# Recognition of a HAD family hydrolase by a helical minibinder

The binder covers a patch of a HAD family hydrolase from the Bacteroidota/Chlorobiota group where a strand, a loop and a helix meet. The strand and helix offer nonpolar side chains, while the loop and the helix edge carry acidic ones.

Target sequence: MIEFEVPGLRKFQLKNLVLDYNGTIAFDGELIPGVEKLLSELSKQLKIYIVTADTFNKVKDFQNLIEAEVHILPPEDQIKLKADFVEILGQDSTVVIGNGANDSKMLKVSALGIAVIGKEGASSKTLQNADIVCNSIEDALNLLLNPKLIIATLRQ

Starting binder, 89 residues: QAIFKRFRRKARSADDDPDAIKDLFIDLINAYREYLQSSSDDDDDDDDDDPFPDKKEFRSDFKQLVSDILKAFRRFKRRQKEKKKKKKQ

The predicted pose of the binder on its target:
């Protein structure tokens, strides 16, 4: 669990990390360099879930390298299903990182929504729903490892 | 169809266990994905009619089961809130 308090906002007790795959932790089907190490460190404190709309083959190959649960969604209602998954996990204890339009509700309903622009860019709707916007997945994951940065960004 | 009866029964009995509710949601997602993969070999997708009436019913049943699982979870959350209120009294 990652625990911190943001003055003027709330106390955070994060237990779950939900990640999109393509455009968030992967580019062109391959895991972005450095992400495995950061996720390995985070897995000591958070239960990590990878929730993706896309093809199973590349994502499954990475499941053995990362301590994470990988879930491939059916093609229908992915915006809603991602959000429903976060609700069922416990939205008050779940941090979400994503970039695409199908992540927009998932970020909105989470306790902490982080949008990543990255090489593929990010949906404007997902940016609107994010609490924090990062230029890279490395920066986003490092925020979770260094909560002082989250406090500095979100304090009111 | 036997899959749907099993999921419905589990959803009704799992509303006191948030981990069981989560696992049920994941199992349903996987079952639906597997169904879609197994039925795609016969896809005749050039018609303006619904080419897969069984797929349409399966999608409706899937959506209903997702709704049932969410209702079970929301009942669990309500009961946790009521327990907190009674402890404060």
């Amino acid at each position: 669990m990652i625990e911190f308090e943001v003055p003027g906002l709330r106390k955070f007790q994060l237990k779950n990390l939900v990640l999109d795959y393509n455009g968030t932790i992967a580019f062109d089907g391959e895991l972005i360099p450095g992400v495995e190490k950061l996720l390995s460190e985070l897995s000591k404190q958070l239960k990590i879930y990878i929730v993706t709309a896309d093809t199973f083959n590349k994502v499954k190959d990475f499941q053995n390298l990362i301590e994470a649960e990988v879930h491939i969604l059916p093609p229908e209602d992915q915006i809603k299903l991602k959000a429903d998954f976060v609700e069922i996990l416990g939205q008050d204890s779940t941090v979400v990182i994503g970039n695409g339009a199908n992540d927009s509700k998932m970020l909105k309903v989470s306790a902490l929504g982080i949008a990543v622009i990255g090489k593929e860019g990010a949906s404007s709707k997902t940016l609107q729903n994010a609490d924090i916007v990062c230029n890279s997945i490395e920066d986003a994951l490092n925020l979770l490892l260094n909560p002082k940065l989250i406090i500095a960004t979100l304090r009111q | 169809q036997a899959i749907f009866k099993r999921f419905r029964r589990k959803a009704r009995s799992a509303d006191d266990d948030p981990d069981a509710i989560k696992d049920l949601f994941i199992d349903l997602i996987n079952a639906y994905r597997e169904y879609l993969q197994s039925s795609s070999d016969d896809d005749d997708d050039d018609d303006d009619d619904d080419p897969f009436p069984d797929k349409k019913e399966f999608r409706s049943d899937f959506k209903q089961l997702v709704s049932d699982i969410l209702k079970a979870f929301r009942r669990f959350k309500r009961r946790q809130k009521e327990k907190k209120k009674k402890k404060k009294q």

From binder helix 2, F25, I26 and I29 cover a surface that includes target H71, L73, L81, F85 and I88. From helix 3, R59, K63 and R74 form salt bridges with target E76, D77 and E87, respectively.

All structures and outcomes here are computed predictions, not laboratory measurements. Each round makes changes to the incumbent, the best binder so far, and is compared with it.

## Round 1: F to I at position 25, L to Y at 36, F to L at 62, L to A at 70

Swapping in these four residues is predicted to leave a far weaker binder. In the incumbent, F25, F62 and L70 together cover target L81, D84, F85 and I88, while L36 touches target P75. The variant cannot be placed reliably. Shrinking three side chains may hollow out the interface, but no single change can be blamed.

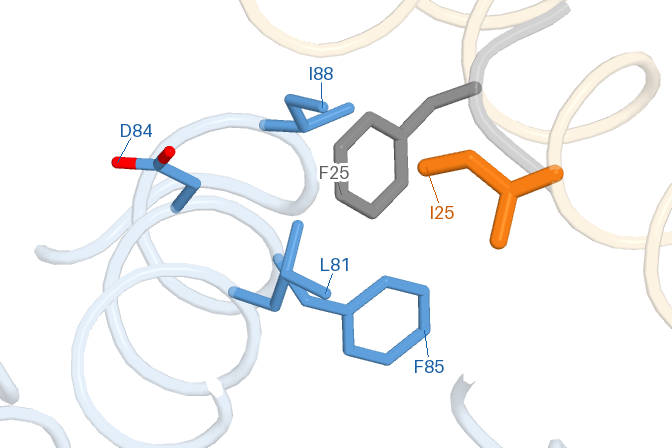
F to I at position 25 beside target L81, D84, F85 and I88, with the old side chain gray, the new one orange and target residues blue. Here and below, any dashes link polar atoms that lie close in one sampled model; a bond that most other predictions lack is treated as absent in the text.

## Round 2: F to Y at position 25

Relative to the incumbent, F to Y at position 25 is expected to bind worse. F25 sits among target L81, D84, F85 and I88, and the variant's placement is uncertain. Tyrosine adds a hydroxyl that may be costly to bury with this particular set of neighbours.

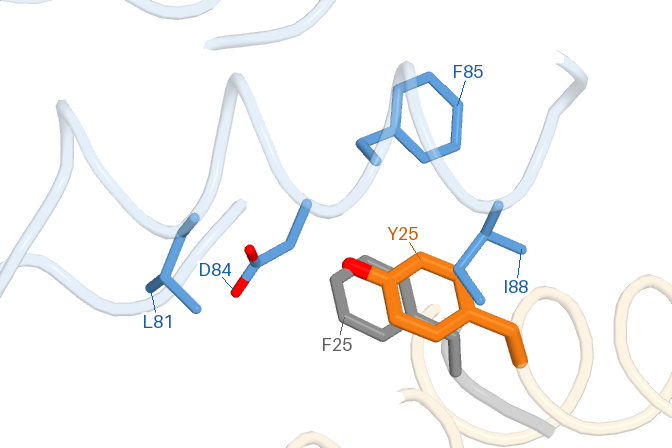
F to Y at position 25, with target L81, D84, F85 and I88.

## Round 3: K to E at position 22, I to N at 26, I to F at 29, F to N at 73

Compared with the incumbent, this variant's predicted binding is worse. Originally K22 lies against target I88 and L89, I26 against target H71 and F85, I29 against target L73, and F73 against target E87 and I88. No dependable complex emerges, though the two asparagines plausibly sacrifice nonpolar contact.

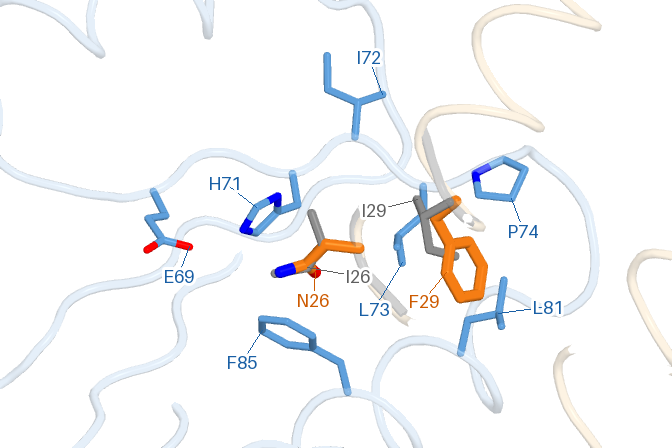
I to F at position 29 and I to N at 26, overlaid on the earlier pose near target H71, L73 and F85.

## Round 4: L to G at position 70, R to L at 74

Consider L to G at position 70 with R to L at 74, which greatly worsens predicted binding. L70 rests on target D84 and I88, and R74 pairs with target E87. The new arrangement is unresolved, but glycine has no side chain and favours helices poorly, and leucine cannot form a salt bridge.

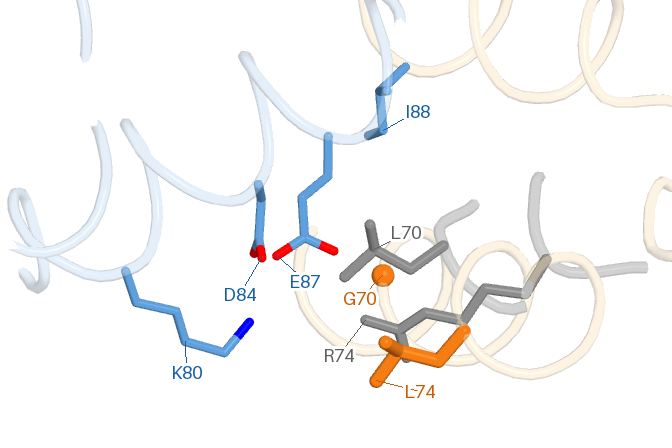
L to G at position 70 and R to L at 74, with target D84, E87 and I88.

## Round 5: L to V at position 36, F to N at 62

With L to V at position 36 and F to N at 62, the binder is expected to grip far more loosely. The incumbent's L36 meets target P75, and its F62 meets target L81. Smaller replacements may uncover these nonpolar spots, although there is no trustworthy structure to confirm it.

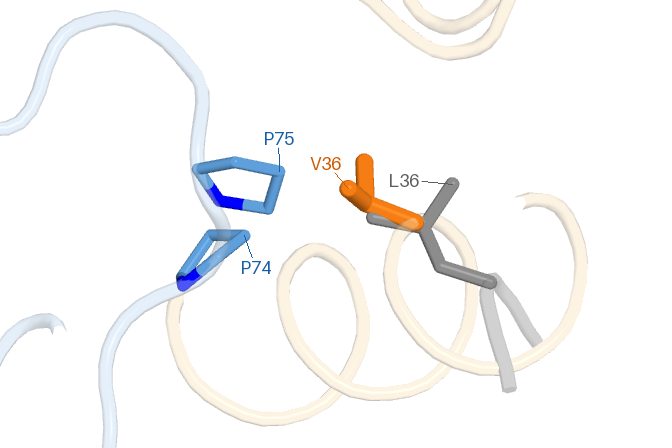
L to V at position 36, overlaid on the earlier pose beside target P74 and P75.

## Round 6: R to K at position 74

Changing R to K at position 74 leaves a weaker predicted binder, so the starting design is still the incumbent. R74 forms a salt bridge with target E87, while the lysine's contacts cannot be assigned. Since the charge is preserved, arginine's reach or its broader hydrogen-bonding group probably matters.

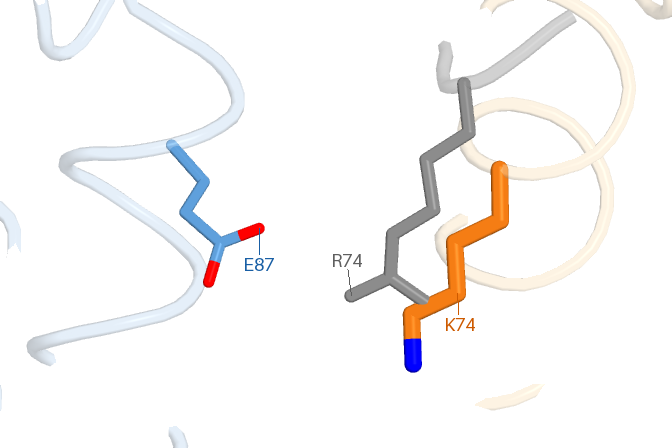
R to K at position 74, with target E87.

## Round 7: L to V at position 70

Relative to the incumbent, L to V at position 70 is predicted to bind better, and it is carried forward. Leucine touches target D84 and I88, whereas valine touches only target D84. The contacts do not explain the gain, though a shorter side chain might let the helix settle more comfortably.

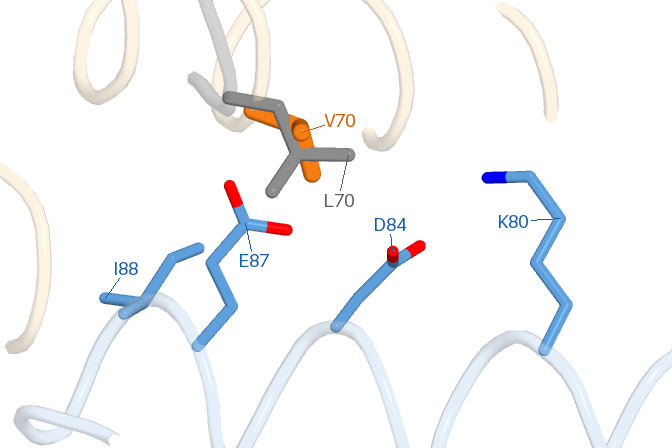
L to V at position 70, with target K80, D84, E87 and I88.

## Round 8: I to M at position 26, K to A at 77

The variant with I to M at position 26 and K to A at 77 is judged far worse in computed binding. M26 keeps target F85 but loses target H71, and neither residue at 77 makes steady contact. Elsewhere, I29 gains target H71 and V70 gains target I88, while F25 and R33 stop packing against target D84 and I72, respectively. This mixed exchange does not readily explain so large a loss.

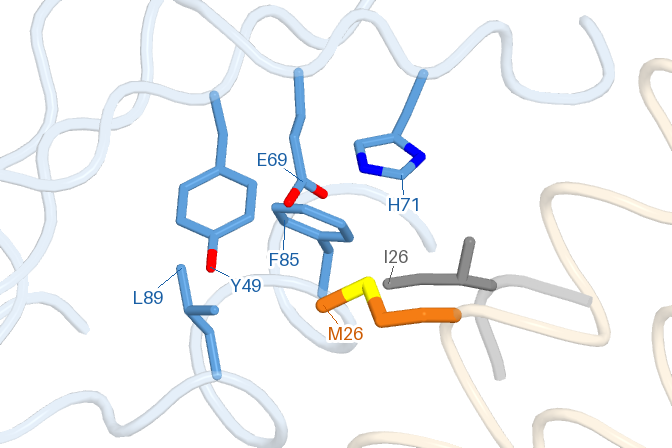
I to M at position 26, with target H71, F85 and L89.

## Round 9: R to K at position 33, R to V at 59

Consider R to K at position 33 with R to V at 59, which worsens modelled binding. R33 lies against target I72 and hydrogen bonds to its backbone; K33 turns instead to target F56 and Q63. Position 59 trades target E76 for P74. Although I29 and Y32 gain contacts, K22 loses target I88. Removing a positive charge beside the acidic loop may contribute to the decline.

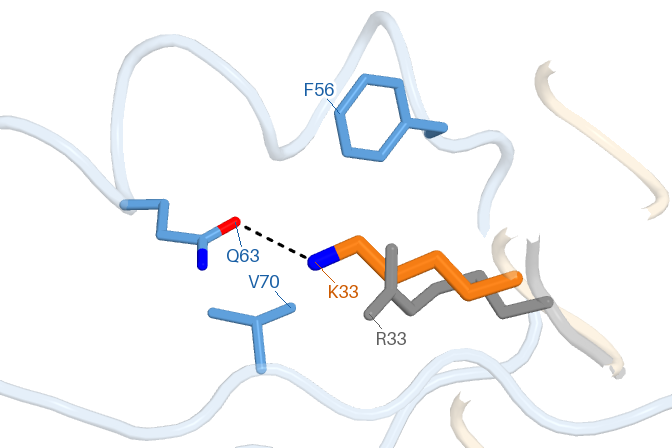
R to K at position 33 near target F56, Q63 and V70, with the old binder laid onto the new pose.

## Round 10: A to L at position 11, I to F at 26, N to R at 30, R to K at 33

Once these changes are made, the binder is predicted to grip more tightly, and all four enter the incumbent. F26 retains target H71 and F85 and also reaches target L89. K33 leaves target I72 to lie on target F56 and hydrogen bond to the backbone of target V70. Binder I29 and Y32 gain contacts along the target strand, while F25 loses target D84.

Neither L11 nor R30 touches the target steadily. The larger ring at 26 is an attractive explanation, but its effect is not isolated.

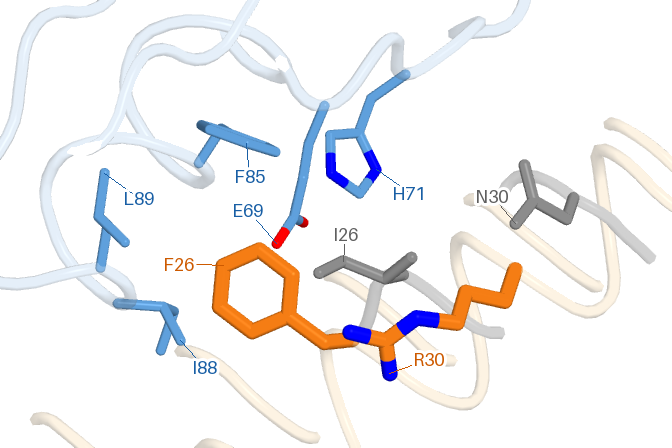
I to F at position 26 and N to R at 30, with target E69, H71, F85 and L89.

## Round 11: K to R at position 22, F to L at 25, R to E at 59, R to N at 74

Swapping in this set is expected to leave a much weaker binder. R22 and L25 preserve their predecessors' packing partners. However, E59 loses the salt bridge to target E76, and N74 loses those to target D84 and E87. Binder F26 shifts from target L89 to Y49, and K33 loses its backbone hydrogen bond. The broken charge pairs seem the likeliest cause.

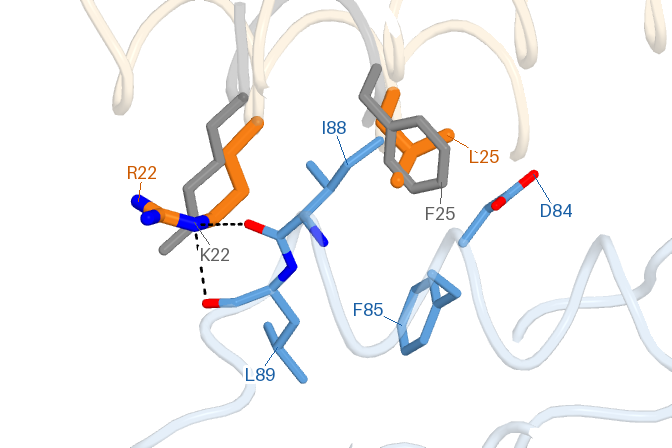
K to R at position 22 and F to L at 25, with target F85, I88 and L89.

## Round 12: K to M at position 33, E to V at 34

K to M at position 33 with E to V at 34 is predicted to bind about as well as the incumbent, which stays. M33 keeps target F56 and replaces the hydrogen bond to target V70 with packing against target I72. Position 34 has no steady contact either way. The added nonpolar contact may offset the lost polar one.

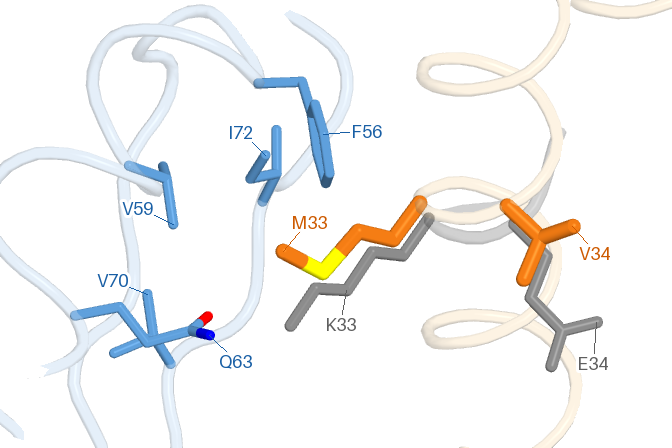
K to M at position 33 and E to V at 34, with target F56, V70 and I72.

## Round 13: F to V at position 25, Q to G at 37, S to Y at 67, V to I at 70

Assessed against the incumbent, this variant's computed binding is far worse. Beforehand, F25 covers target F85 and I88, and V70 meets target D84 and I88. Binder Q37 and S67 only graze target F56 and K80, respectively. The variant has no convincing placement; the lost ring, a glycine within a helix and added bulk on helix 3 could each contribute.

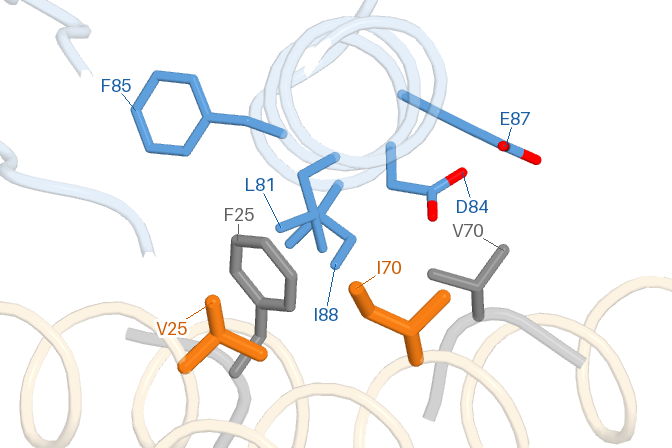
V to I at position 70 and F to V at 25, with target D84, F85 and I88.

## Round 14: F to R at position 26, K to E at 33

Consider F to R at position 26 with K to E at 33, which sharply worsens predicted binding. R26 pairs with target E69, but gives up packing against target H71, F85 and L89 and approaches the like charge of target K47. E33 exchanges target F56 and V70 for a hydrogen bond to the backbone of target I72, and R74 loses its bridge to target D84. The new polar contacts apparently cannot repay these losses.

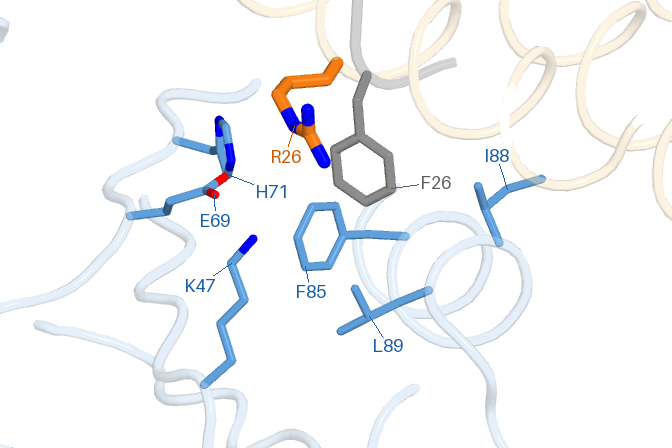
F to R at position 26, with target K47, E69, H71, F85 and L89.

## Round 15: F to Y at position 25, I to L at 29

With F to Y at position 25 and I to L at 29, the binder is expected to grip more tightly, and it becomes the incumbent. Y25 keeps target F85 and I88, while L29 retains target H71 and adds target F85. K33 gains a hydrogen bond to target Q63, and R59 and K63 rearrange their packing along the loop.

The same tyrosine lowers predicted binding in round 2. Here L29 may compensate for it, or the intervening changes may accommodate it, since position 25 no longer lies against target L81 and D84.

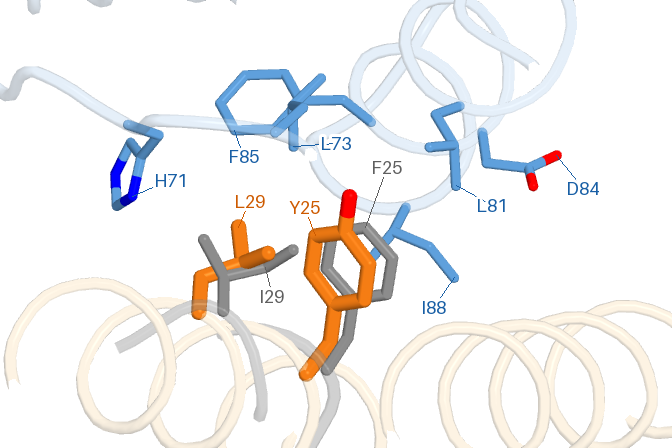
F to Y at position 25 and I to L at 29, with target H71, F85 and I88.

## Round 16: Y to D at position 25, Q to A at 37

Changing Y to D at position 25 and Q to A at 37 leaves a far weaker predicted binder. D25 keeps target I88 but loses target F85, and A37 gives up glutamine's contact with target F56. Replacing a ring with a small charged group on a nonpolar surface is probably costly, though both changes may matter.

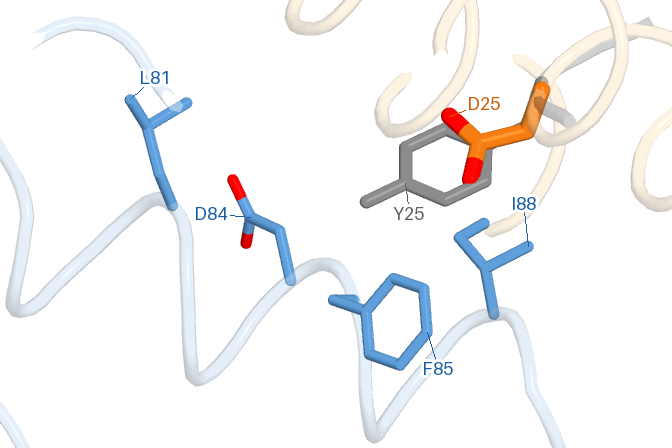
Y to D at position 25, with target L81, D84, F85 and I88.

## The resulting design

The best design is that of round 15, predicted to bind far better than the start. It carries L11, Y25, F26, L29, R30, K33 and V70.

Final sequence: QAIFKRFRRKLRSADDDPDAIKDLYFDLLRAYKEYLQSSSDDDDDDDDDDPFPDKKEFRSDFKQLVSDIVKAFRRFKRRQKEKKKKKKQ

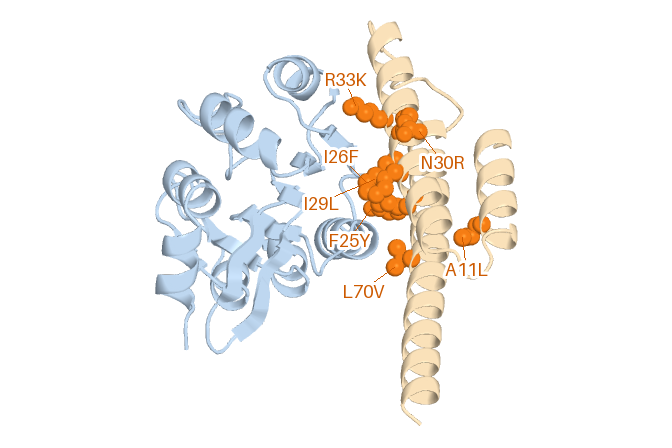
The final complex, with the target pale blue, the binder pale orange and side chains that differ from the start as orange spheres.

## What this target wants from a binder

The predictions favour a nonpolar centre over target H71, F85, I88 and L89, with aromatic rings at binder positions 25 and 26 and leucine at 29. Tyrosine at 25 is supported only alongside the other retained changes. Around this centre, binder K22, Y32, L36, F62 and F73 extend the packing. Valine is preferred to leucine at 70, and position 33 appears to accept lysine or methionine, both long enough to reach target F56.

Along the acidic rim, they favour positive side chains: binder R59 and K63 facing target E76 and D77, and arginine rather than lysine at 74, facing target D84 and E87. They argue against small or charged residues at 25 and 26, glycine in the contact helices, and loss of positive charge at 59 or 74, although each of these warnings rests on changes made in groups.